Target, UPF0223 protein Bsph_1378 from Lysinibacillus sphaericus (residues unprefixed): MEYSYPFSTDWSTEEIVDVVQFFEGIEQAHEKGIKREVMMAKYRRFKEIVPSQAEEKTIFREFEEASGYISYPVVKQTKEAADGTIIKIVPKKNR

Starting antibody Fv (heavy chain H: and light chain L:, each numbered sequentially): VH: EVTLKESGPALVKPTQTLTLTCTFSGFSLSDSTLYLGWIRQPPGKALEWLANIFSIDLKIYNPSLKNRLTISKDTSKNQVVLTMTNMDPVDTATYYCARLSLYDESVWGQGTMVTVSS VL: DIQMTQSPSSLSASVGDRVTITCLASEDISIFLAWYQQKPGKAPKLLIYAASNLASGVPSRFSGSGSGTDYTLTISSLQPEDFATYYCQQLAYHPSTFGGGTKVEIK

This is the structural model for those sequences.
């Protein structure tokens, strides 16, 4: 699986690694699933780095354009689920 | 054992495009804490970072060279490729690839000397 | 860009001397600083990562310290094989930047 996307150079290397780990979590949720508490921790860290909802929307769109993975359904399910739940997106691919 | 090796032309003419390949083994770029970087060193001068590629194919470029650089990976071949356009004699340098990490040791290739001359 | 000011630019020392090299970062880089040794015609060799961690196979006479903006490489007892150029690198921010180097020469 190969994709790339534009990306701010204002982030520290540590923040870049944490954003990468967040989007690996998004990918896992679309593939084999990810534990709710793990995905929630990744999202909380992502929001510390990207507190603006407008910027978050832009970055999610950019990742979807590059990868084909939609982030918002994963985040929504994660917020709504209890710990111990496996977050997994049922494929409905029209691309 | 982690190893990296740079390959590409030793001589490039001004305005041509340089393509360098880093062939690596002993690690995976699917590890989110590891990334591969390209660094160059002009003869007798300081080291200069060029580009990084992370897991999920996230790419970061030196802002001063961003319009000239392209980095990509081929996971089936354990290779990362750097392309640099519009080469100039000031770009004469030894080019290194390295596996980098904030939390672990870096590992560098031996480097490849690229001369840009008419 | 984060400026790395490395000092001294060169020094002369005898075998057995204690050598200290410093790097000052223009901004806080936490502990994300590496030290390298480089000999002519060779790739940089990692000595220290994350400010103070000794890399595998590096002699214990090498040590690193510092946090924030001030970092130090120390060679406790200089050996003949230690005559080389030394560089620091910050990895905290992009572009990753290097110090200008310190050439350690035999006295």
């Amino acid at each position: 699986m190969e994709y790339s996307y534009p990306f701010s150079t204002d982030w520290s290397t540590e923040e870049i690694v944490d954003v990468v780990q967040f989007f690996e979590g998004i990918e896992q949720a679309h593939e084999k699933g990810i534990k709710r508490e793990v995905m929630m921790a990744k999202y909380r860290r992502f929001k510390e780095i990207v507190p603006s909802q407008a910027e978050e929307k832009t970055i999610f769109r950019e990742f979807e354009e590059a990868s084909g993975y939609i982030s918002y359904p994963v985040v929504k399910q994660t917020k709504e689920a209890a710990d111990g739940t496996i977050i997994k997106i049922v494929p409905k691919k029209n691309r | 054992e982690v190893t990296l090796k740079e390959s590409g032309p030793a001589l490039v003419k001004p305005t041509q495009t340089l393509t360098l390949t880093c062939t690596f083994s002993g690690f995976s770029l699917s590890d989110s804490t590891l990334y591969l970087g390209w660094i160059r060193q002009p003869p007798g001068k300081a080291l200069e970072w060029l580009a990084n590629i992370f897991s999920i194919d996230l790419k970061i470029y030196n802002p001063s060279l961003k319009n000239r650089l392209t980095i990509s990976k081929d996971t089936s071949k354990n290779q990362v490729v750097l392309t640099m356009t519009n080469m100039d004699p000031v770009d004469t340098a030894t080019y290194y690839c390295a596996r980098l990490s904030l939390y672990d040791e870096s590992v560098w290739g031996q480097g490849t000397m690229v001369t840009v001359s008419s | 860009d984060i400026q790395m000011t490395q000092s001294p630019s060169s020094l002369s020392a005898s075998v057995g001397d204690r050598v200290t090299i410093t790097c000052l970062a223009s901004e806080d880089i936490s502990i994300f600083l590496a030290w390298y040794q480089q000999k002519p015609g060779k790739a940089p060799k990692l000595l220290i990562y994350a400010a103070s961690n000794l890399a595998s196979g590096v002699p214990s006479r090498f040590s690193g310290s510092g946090s924030g903006t001030d970092y130090t490489l120390t060679i406790s007892s200089l050996q003949p094989e230690d005559f080389a150029t030394y560089y620091c690198q910050q990895l905290a921010y992009h572009p990753s930047t290097f110090g200008g180097g310190t050439k350690v020469e035999i006295k």

Every structure and outcome here reflects a computer model's reading of the interface, not a laboratory measurement.

## Trial 1

Q: In CDR-L3, L:Tyr93 rests against target Ser12. If we introduce L:p.Tyr93Arg, should we expect the binder to improve?

A: No, expect no meaningful change. Arginine keeps the Ser12 contact and hydrogen-bonds to the Asp10 backbone, while its own backbone bonds to Thr13. Losses elsewhere, including the bond from H:Ser55 to Glu24, may offset this. The starting design remains the baseline.

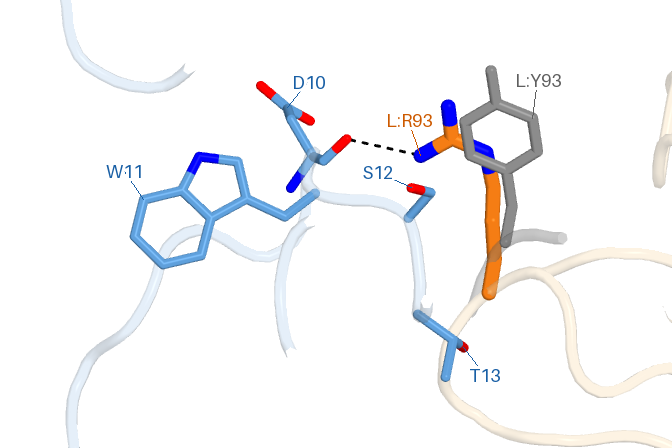
L:p.Tyr93Arg beside Asp10, Ser12 and Thr13, with the old side chain gray, the new one orange and target residues blue. These views use one predicted model apiece and draw its polar contacts as dashes; the text counts only contacts that most of the models share.

## Trial 2

Q: In CDR-H2, H:Leu58 nestles against Tyr5, Phe7 and Val20. Should H:p.Leu58Arg be considered a predicted gain-of-binding variant?

A: No, predicted binding falls sharply, and the baseline stands. The complex cannot be placed reliably, so arginine's contacts are unknown. This hydrophobic patch probably offers a charged group little in return for shedding its water.

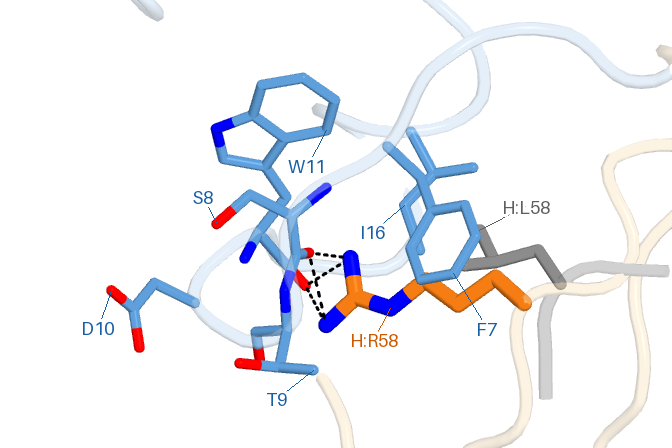
H:p.Leu58Arg with Phe7, Trp11 and Ile16, the earlier binder overlaid.

## Trial 3

Q: H:Ser32 in CDR-H1 hydrogen-bonds to Gln21, H:Asp57 touches Tyr3 near the like-charged Glu2, H:Ile60 meets Phe7 and Ile16, and the L:Ala92 backbone bonds to Thr13. In which direction does H:p.Ser32Gly + H:p.Asp57Asn + H:p.Ile60Val + L:p.Ala92Ser push predicted binding?

A: Steeply downward, so the set is dropped. No trustworthy arrangement emerges, leaving no contacts to explain the loss or tie it to one mutation.

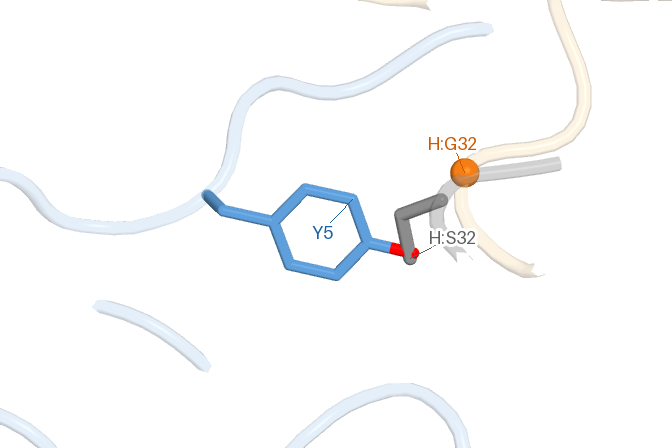
H:p.Ser32Gly with Tyr5, the earlier binder overlaid.

## Trial 4

Q: In CDR-L1, L:Phe32 lies against Glu14 on a target helix. Does L:p.Phe32Tyr leave predicted binding better or worse than the baseline?

A: Better, and this becomes the baseline. Tyrosine preserves the packing and adds a hydrogen bond to Glu14. A hydroxyl suited to that carboxylate is the likely benefit, although H:Lys59 also gains a salt bridge to Glu2 and H:Ser32 loses its Gln21 bond.

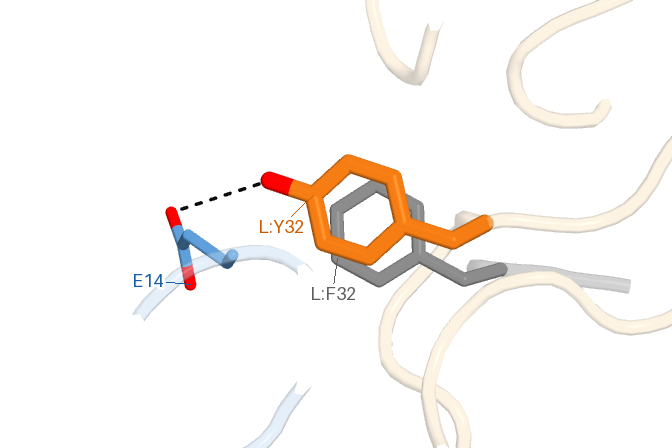
L:p.Phe32Tyr beside Glu14.

## Trial 5

Q: In CDR-H1, H:Tyr35 touches Thr13. What's the likely effect of H:p.Tyr35Trp?

A: Likely no real change, so the baseline stays. The larger ring reaches Val17 as well as Thr13, but H:Leu58 loses packing and the Glu2 salt bridge disappears, perhaps cancelling the benefit.

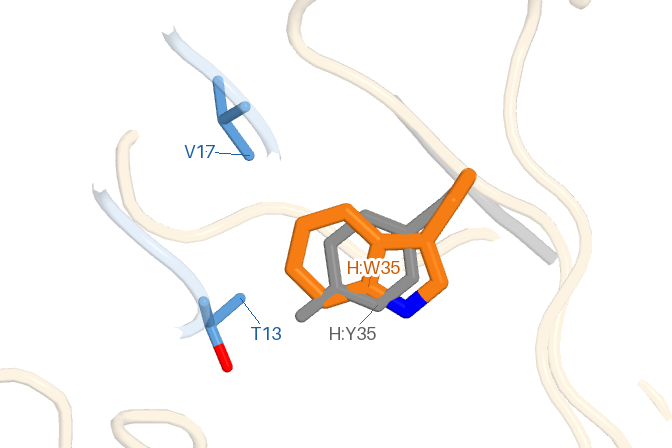
H:p.Tyr35Trp beside Thr13 and Val17.

## Trial 6

Q: H:Ser32 now sits against Val20, Gln21 and Glu24, hydrogen-bonding to the last. What happens to predicted binding if we go with H:p.Ser32Gly?

A: It improves, and the mutation joins the baseline. Glycine gives up the packing and bonds to Glu24 through its backbone. Without a side chain, the loop may settle more comfortably against the helix.

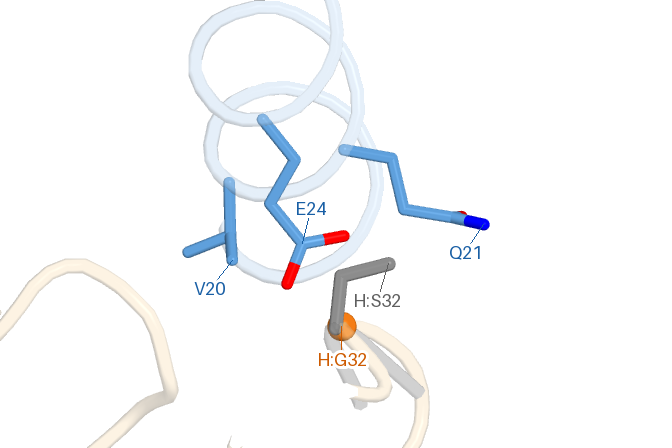
H:p.Ser32Gly beside Val20, Gln21 and Glu24.

## Trial 7

Q: L:Ser96 in CDR-L3 has no consistent contact with the target. Should we expect L:p.Ser96Leu to improve the binder?

A: No, expect much the same binding, and serine stays. Leucine only grazes Thr13 while H:Tyr35 loses contact with it, so probably little extra surface is buried.

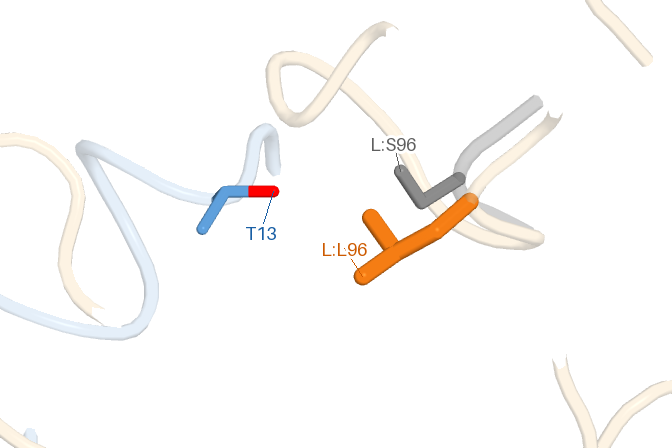
L:p.Ser96Leu beside Thr13.

## Trial 8

Q: H:Ile60 brushes Ile16, the backbones of L:Leu91 and L:Ala92 bond to Thr13, and L:His94 leans on Thr13. Is H:p.Ile60Tyr + L:p.Leu91Gln + L:p.Ala92His + L:p.His94Tyr a predicted gain-of-binding variant?

A: No, it is predicted to lose binding heavily and is discarded. The backbone bonds survive, H:Tyr60 bonds to the Ser8 backbone and touches Thr9 and Ile16, and L:Tyr94 meets Thr13 and Ile16. These contacts do not explain the decline. Crowding is possible, but no mutation can be singled out.

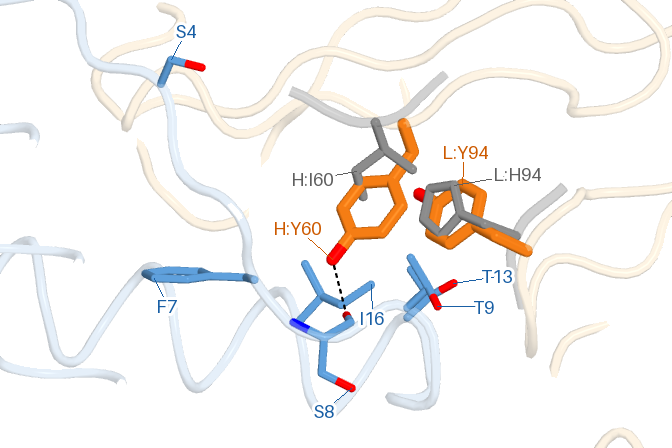
H:p.Ile60Tyr + L:p.His94Tyr with Ser8, Thr9, Thr13 and Ile16.

## Trial 9

Q: With L:Tyr32 and H:Gly32 in place, L:Tyr93 still contacts Ser12. In which direction does L:p.Tyr93Arg push predicted binding now?

A: Nowhere; it stays put, as does the baseline. Arginine again touches Ser12 and bonds to the Asp10 backbone. That bond may barely repay the cost of ordering a long, flexible side chain.

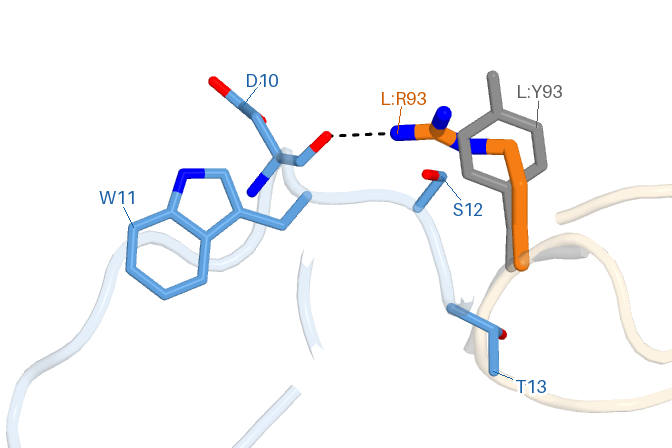
L:p.Tyr93Arg beside Asp10, Trp11, Ser12 and Thr13.

## Trial 10

Q: In CDR-H2, H:Ile60 makes only glancing contact with Ile16. Does H:p.Ile60Val leave modelled binding better or worse than the baseline?

A: Neither; it looks about equal, and isoleucine is retained. Valine lies against Tyr5 instead. Both side chains are branched and hydrophobic, which probably makes them interchangeable here.

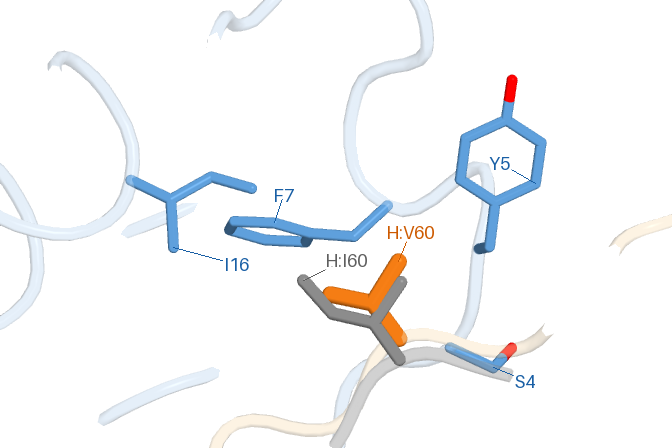
H:p.Ile60Val with Tyr5, Phe7 and Ile16.

## Trial 11

Q: H:Tyr35 touches Thr13, H:Asp57 skims Tyr5, the L:Ala92 backbone bonds to Thr13, and L:Tyr93 meets Ser12. What's the likely effect of H:p.Tyr35Trp + H:p.Asp57Asn + L:p.Ala92Ser + L:p.Tyr93Arg?

A: Likely a gain in binding, and all four enter the baseline. H:Trp35 spans Thr13 and Val17, H:Asn57 brushes Glu2, Tyr3 and Ser4, and L:Ser92 keeps the backbone bonding. L:Arg93 holds Ser12 and bonds to the Asp10 backbone and, through its own backbone, to Thr13.

Removing a negative charge near Glu2 may help. However, H:Trp35 and L:Arg93 each look neutral alone and the other two are not isolated, so the credit belongs to the combination.

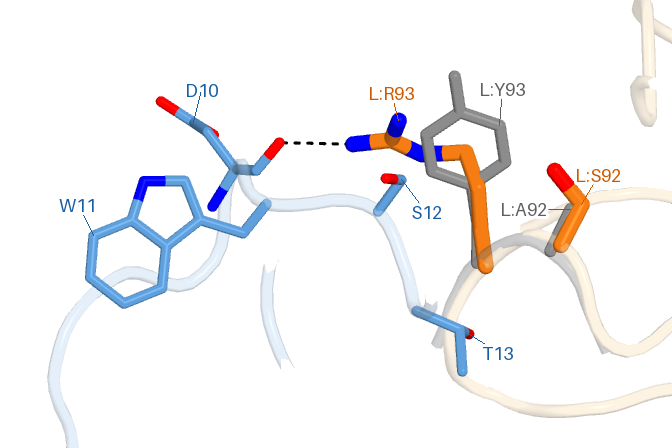
L:p.Tyr93Arg + L:p.Ala92Ser beside Asp10, Ser12 and Thr13.

## Trial 12

Q: H:Ser30 grazes Glu24, H:Asn57 skims Glu2 to Ser4, H:Leu58 rests on Tyr5, and L:His94 both touches and hydrogen-bonds to Thr13. What happens to predicted binding with H:p.Ser30Tyr + H:p.Asn57Trp + H:p.Leu58Val + L:p.His94Gln?

A: It gets weaker, and the baseline holds. H:Tyr30 still only grazes Glu24, and L:Gln94 keeps the Thr13 bond. H:Trp57 reaches Tyr3, Phe23 and Phe63, while H:Val58 moves to Pro6 and Val20. CDR-H2 loses its hydrogen bonds from H:Ser55 to Glu24 and from H:Ile56 to Tyr5, suggesting a costly rearrangement despite new backbone bonds.

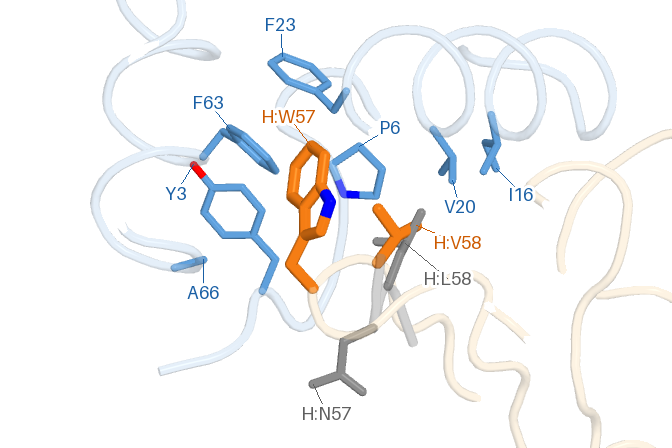
H:p.Asn57Trp + H:p.Leu58Val with Tyr3, Pro6, Val20, Phe23 and Phe63.

## Trial 13

Q: L:Arg93 touches Ser12 and hydrogen-bonds with Asp10 and Thr13. If we introduce L:p.Arg93Tyr, should we expect an improvement?

A: No, expect no meaningful change, and arginine stays. Tyrosine loses the Asp10 bond but keeps the Ser12 contact and the backbone bond to Thr13. Arginine therefore seems dispensable for the predicted gain in trial 11.

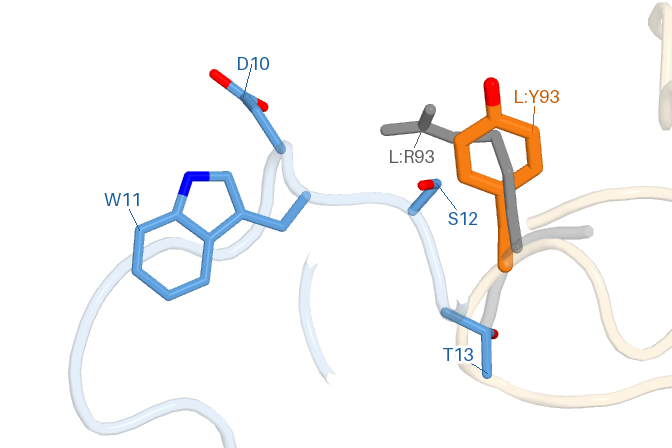
L:p.Arg93Tyr beside Asp10, Ser12 and Thr13.

## Trial 14

Q: H:Asn57 lightly contacts Glu2, Tyr3 and Ser4 at the target's N-terminus. Should H:p.Asn57Phe count as a predicted gain-of-binding variant?

A: No, it is expected to lose binding and is not kept. The ring presses against Glu2, Tyr3, Phe63, Ala66 and Ser67, but H:Ile56 and H:Leu58 let go of Tyr5. As with tryptophan in trial 12, accommodating a large aromatic group may cost the loop more than the packing returns.

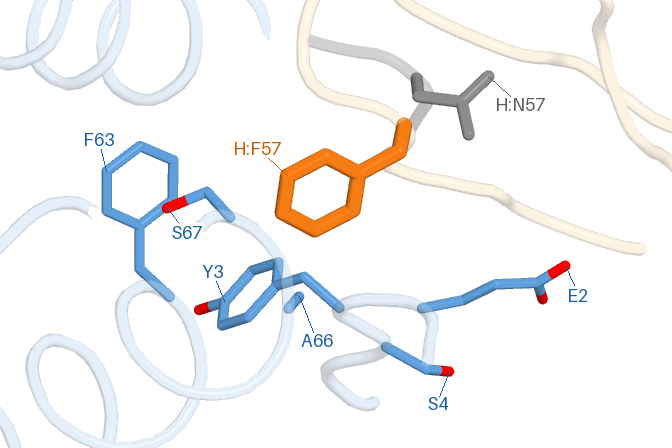
H:p.Asn57Phe with Glu2, Tyr3, Phe63, Ala66 and Ser67.

## Trial 15

Q: H:Trp35 covers Thr13 and Val17, H:Phe54 covers Ile16 and Val20, H:Ile60 meets Ile16, and L:Arg93 engages Asp10, Ser12 and Thr13. Which way does H:p.Trp35Ser + H:p.Phe54Trp + H:p.Ile60Tyr + L:p.Arg93His push predicted binding?

A: Far downward, leaving the baseline unchanged. The binder shifts, and H:Ser35 has no lasting contact. H:Trp54 lies on Thr13, Ile16 and Val17, H:Tyr60 touches Ile16 and bonds to the Ser8 backbone, and L:His93 retains only Ser12. Redistributing so much bulk probably spoils the fit against the helix, though the individual effects cannot be separated.

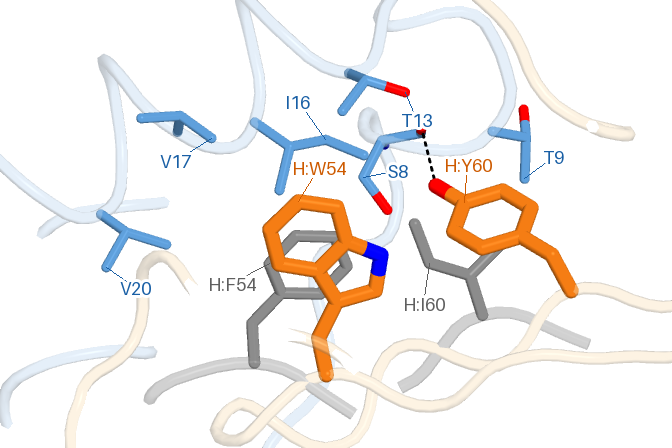
H:p.Phe54Trp + H:p.Ile60Tyr with Ser8, Thr13, Ile16 and Val17.

## Trial 16

Q: H:Asn57 still sits loosely beside Glu2, Tyr3 and Ser4. Does H:p.Asn57Gly leave predicted binding better or worse than the baseline?

A: Neither; it looks about equal, so asparagine remains. Glycine forms a backbone-to-backbone bond with Met1, which H:Ile56 and H:Leu58 now touch in place of Tyr5. Losing Tyr5 is thus unlikely to explain trial 14 alone, and bulk at this position seems the better explanation.

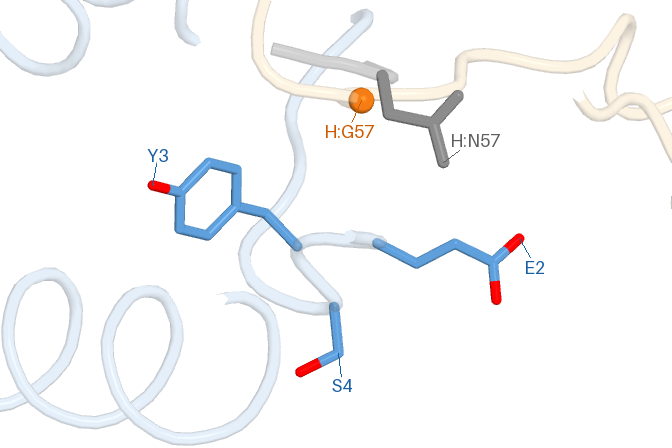
H:p.Asn57Gly beside Glu2, Tyr3 and Ser4.

## Trial 17

Q: L:Tyr32 lies against Glu14 and hydrogen-bonds to it. What's the likely effect of L:p.Tyr32Phe?

A: Likely a large loss in binding, so tyrosine stays. The binder docks differently, with L:Phe32 against Ala41 and Lys42. Together with trial 4, this suggests that the hydroxyl helps anchor the interface. It cannot fully explain the move, since phenylalanine sits at Glu14 in the starting design.

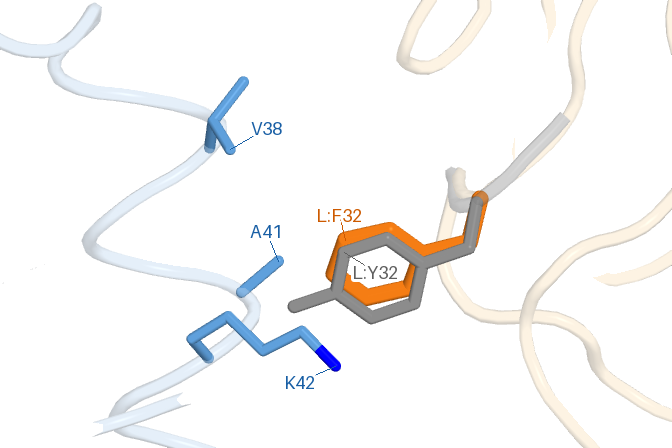
L:p.Tyr32Phe with Val38, Ala41 and Lys42, the earlier binder overlaid.

## Trial 18

Q: H:Trp35 contacts Thr13 and Val17, L:Ile31 has no regular target partner, L:Tyr32 bonds to Glu14, and L:Arg93 meets Asp10, Ser12 and Thr13. What happens to predicted binding with H:p.Trp35Phe + L:p.Ile31Ser + L:p.Tyr32Phe + L:p.Arg93Tyr?

A: It weakens, and the set is dropped. H:Phe35 keeps only Thr13, L:Tyr93 keeps only Ser12, and L:Ser31 remains unengaged. L:Phe32 touches Glu14 without the hydrogen bond. That loss plausibly contributes, given trials 4 and 17, but the other mutations may matter too.

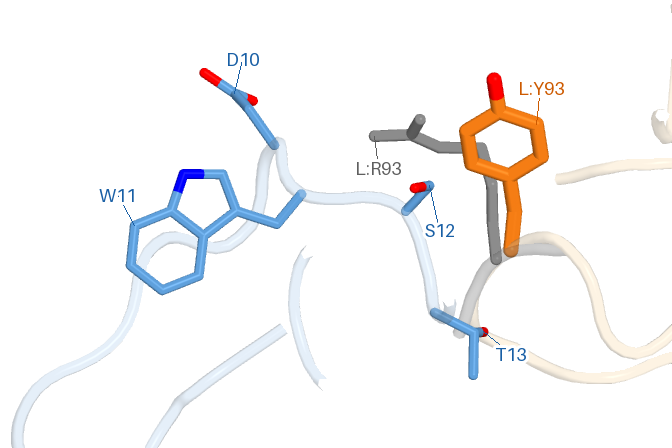
L:p.Arg93Tyr beside Asp10, Trp11, Ser12 and Thr13.

## Trial 19

Q: The H:Gly32 backbone bonds to Glu24, H:Phe54 covers Ile16 and Val20, H:Asn57 brushes Glu2 to Ser4, and L:Arg93 engages Asp10, Ser12 and Thr13. If we introduce H:p.Gly32Ser + H:p.Phe54Tyr + H:p.Asn57Gly + L:p.Arg93Tyr, should we expect the binder to improve?

A: No, expect a steep decline, and the baseline stands. H:Ser32 touches Val20, Gln21 and Glu24 without the backbone bond, H:Tyr54 stays on Ile16 and Val20, H:Gly57 grazes Tyr3, and L:Tyr93 keeps Ser12. Elsewhere, L:Tyr32 loses its Glu14 bond. The last two mutations look neutral alone, so suspicion falls on the restored serine and on a hydroxyl near hydrophobic residues, though neither is isolated here.

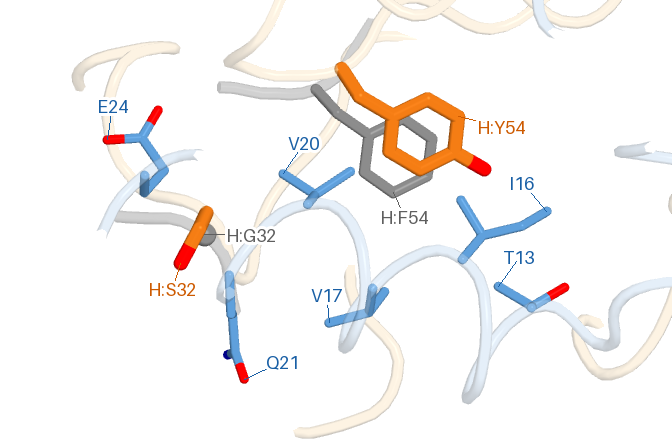
H:p.Gly32Ser + H:p.Phe54Tyr with Ile16, Val20, Gln21 and Glu24.

## What the target favors

The best design comes from trial 11, with a confidently modelled interface and far better predicted binding than the start. It carries H:p.Ser32Gly + H:p.Tyr35Trp + H:p.Asp57Asn + L:p.Phe32Tyr + L:p.Ala92Ser + L:p.Tyr93Arg.

Final sequence: VH: EVTLKESGPALVKPTQTLTLTCTFSGFSLSDGTLWLGWIRQPPGKALEWLANIFSINLKIYNPSLKNRLTISKDTSKNQVVLTMTNMDPVDTATYYCARLSLYDESVWGQGTMVTVSS VL: DIQMTQSPSSLSASVGDRVTITCLASEDISIYLAWYQQKPGKAPKLLIYAASNLASGVPSRFSGSGSGTDYTLTISSLQPEDFATYYCQQLSRHPSTFGGGTKVEIK

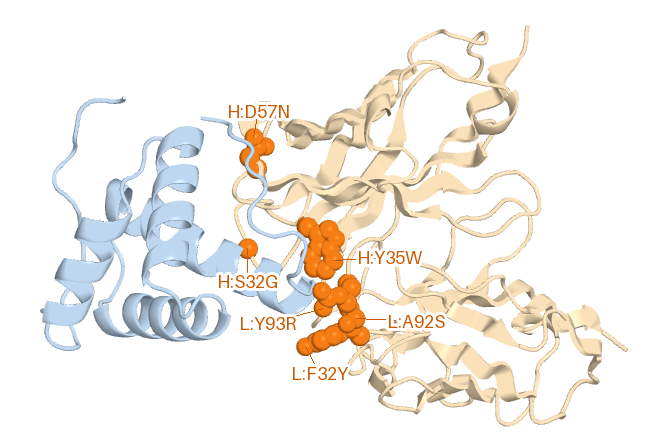
The whole final complex, with the target pale blue, the binder pale orange and side chains that differ from the start as orange spheres.

The predictions favor a binder that hydrogen-bonds to the acidic residues of the target's helix and covers the hydrophobic face between them. The clearest preferences are L:Tyr32, whose hydroxyl meets Glu14, and H:Gly32, whose backbone joins H:Ser55 at Glu24. Between them, the rings of H:Trp35 and H:Phe54 cover Thr13, Ile16, Val17 and Val20. The aliphatic H:Ile56, H:Leu58, H:Ile60 and H:Leu102 extend this packing along the helix and onto Tyr5.

CDR-L3 holds Thr13 through its backbone and L:His94, and tyrosine serves about as well as L:Arg93. In CDR-H2, a small neutral residue such as H:Asn57 or glycine suits the target's N-terminus.

The predictions disfavor removing the L:Tyr32 hydroxyl, replacing H:Leu58 with charged arginine, or swapping H:Asn57 for a bulky aromatic residue. Enlarging H:Phe54 or H:Ile60 also warrants caution, although that evidence comes only from combined mutations.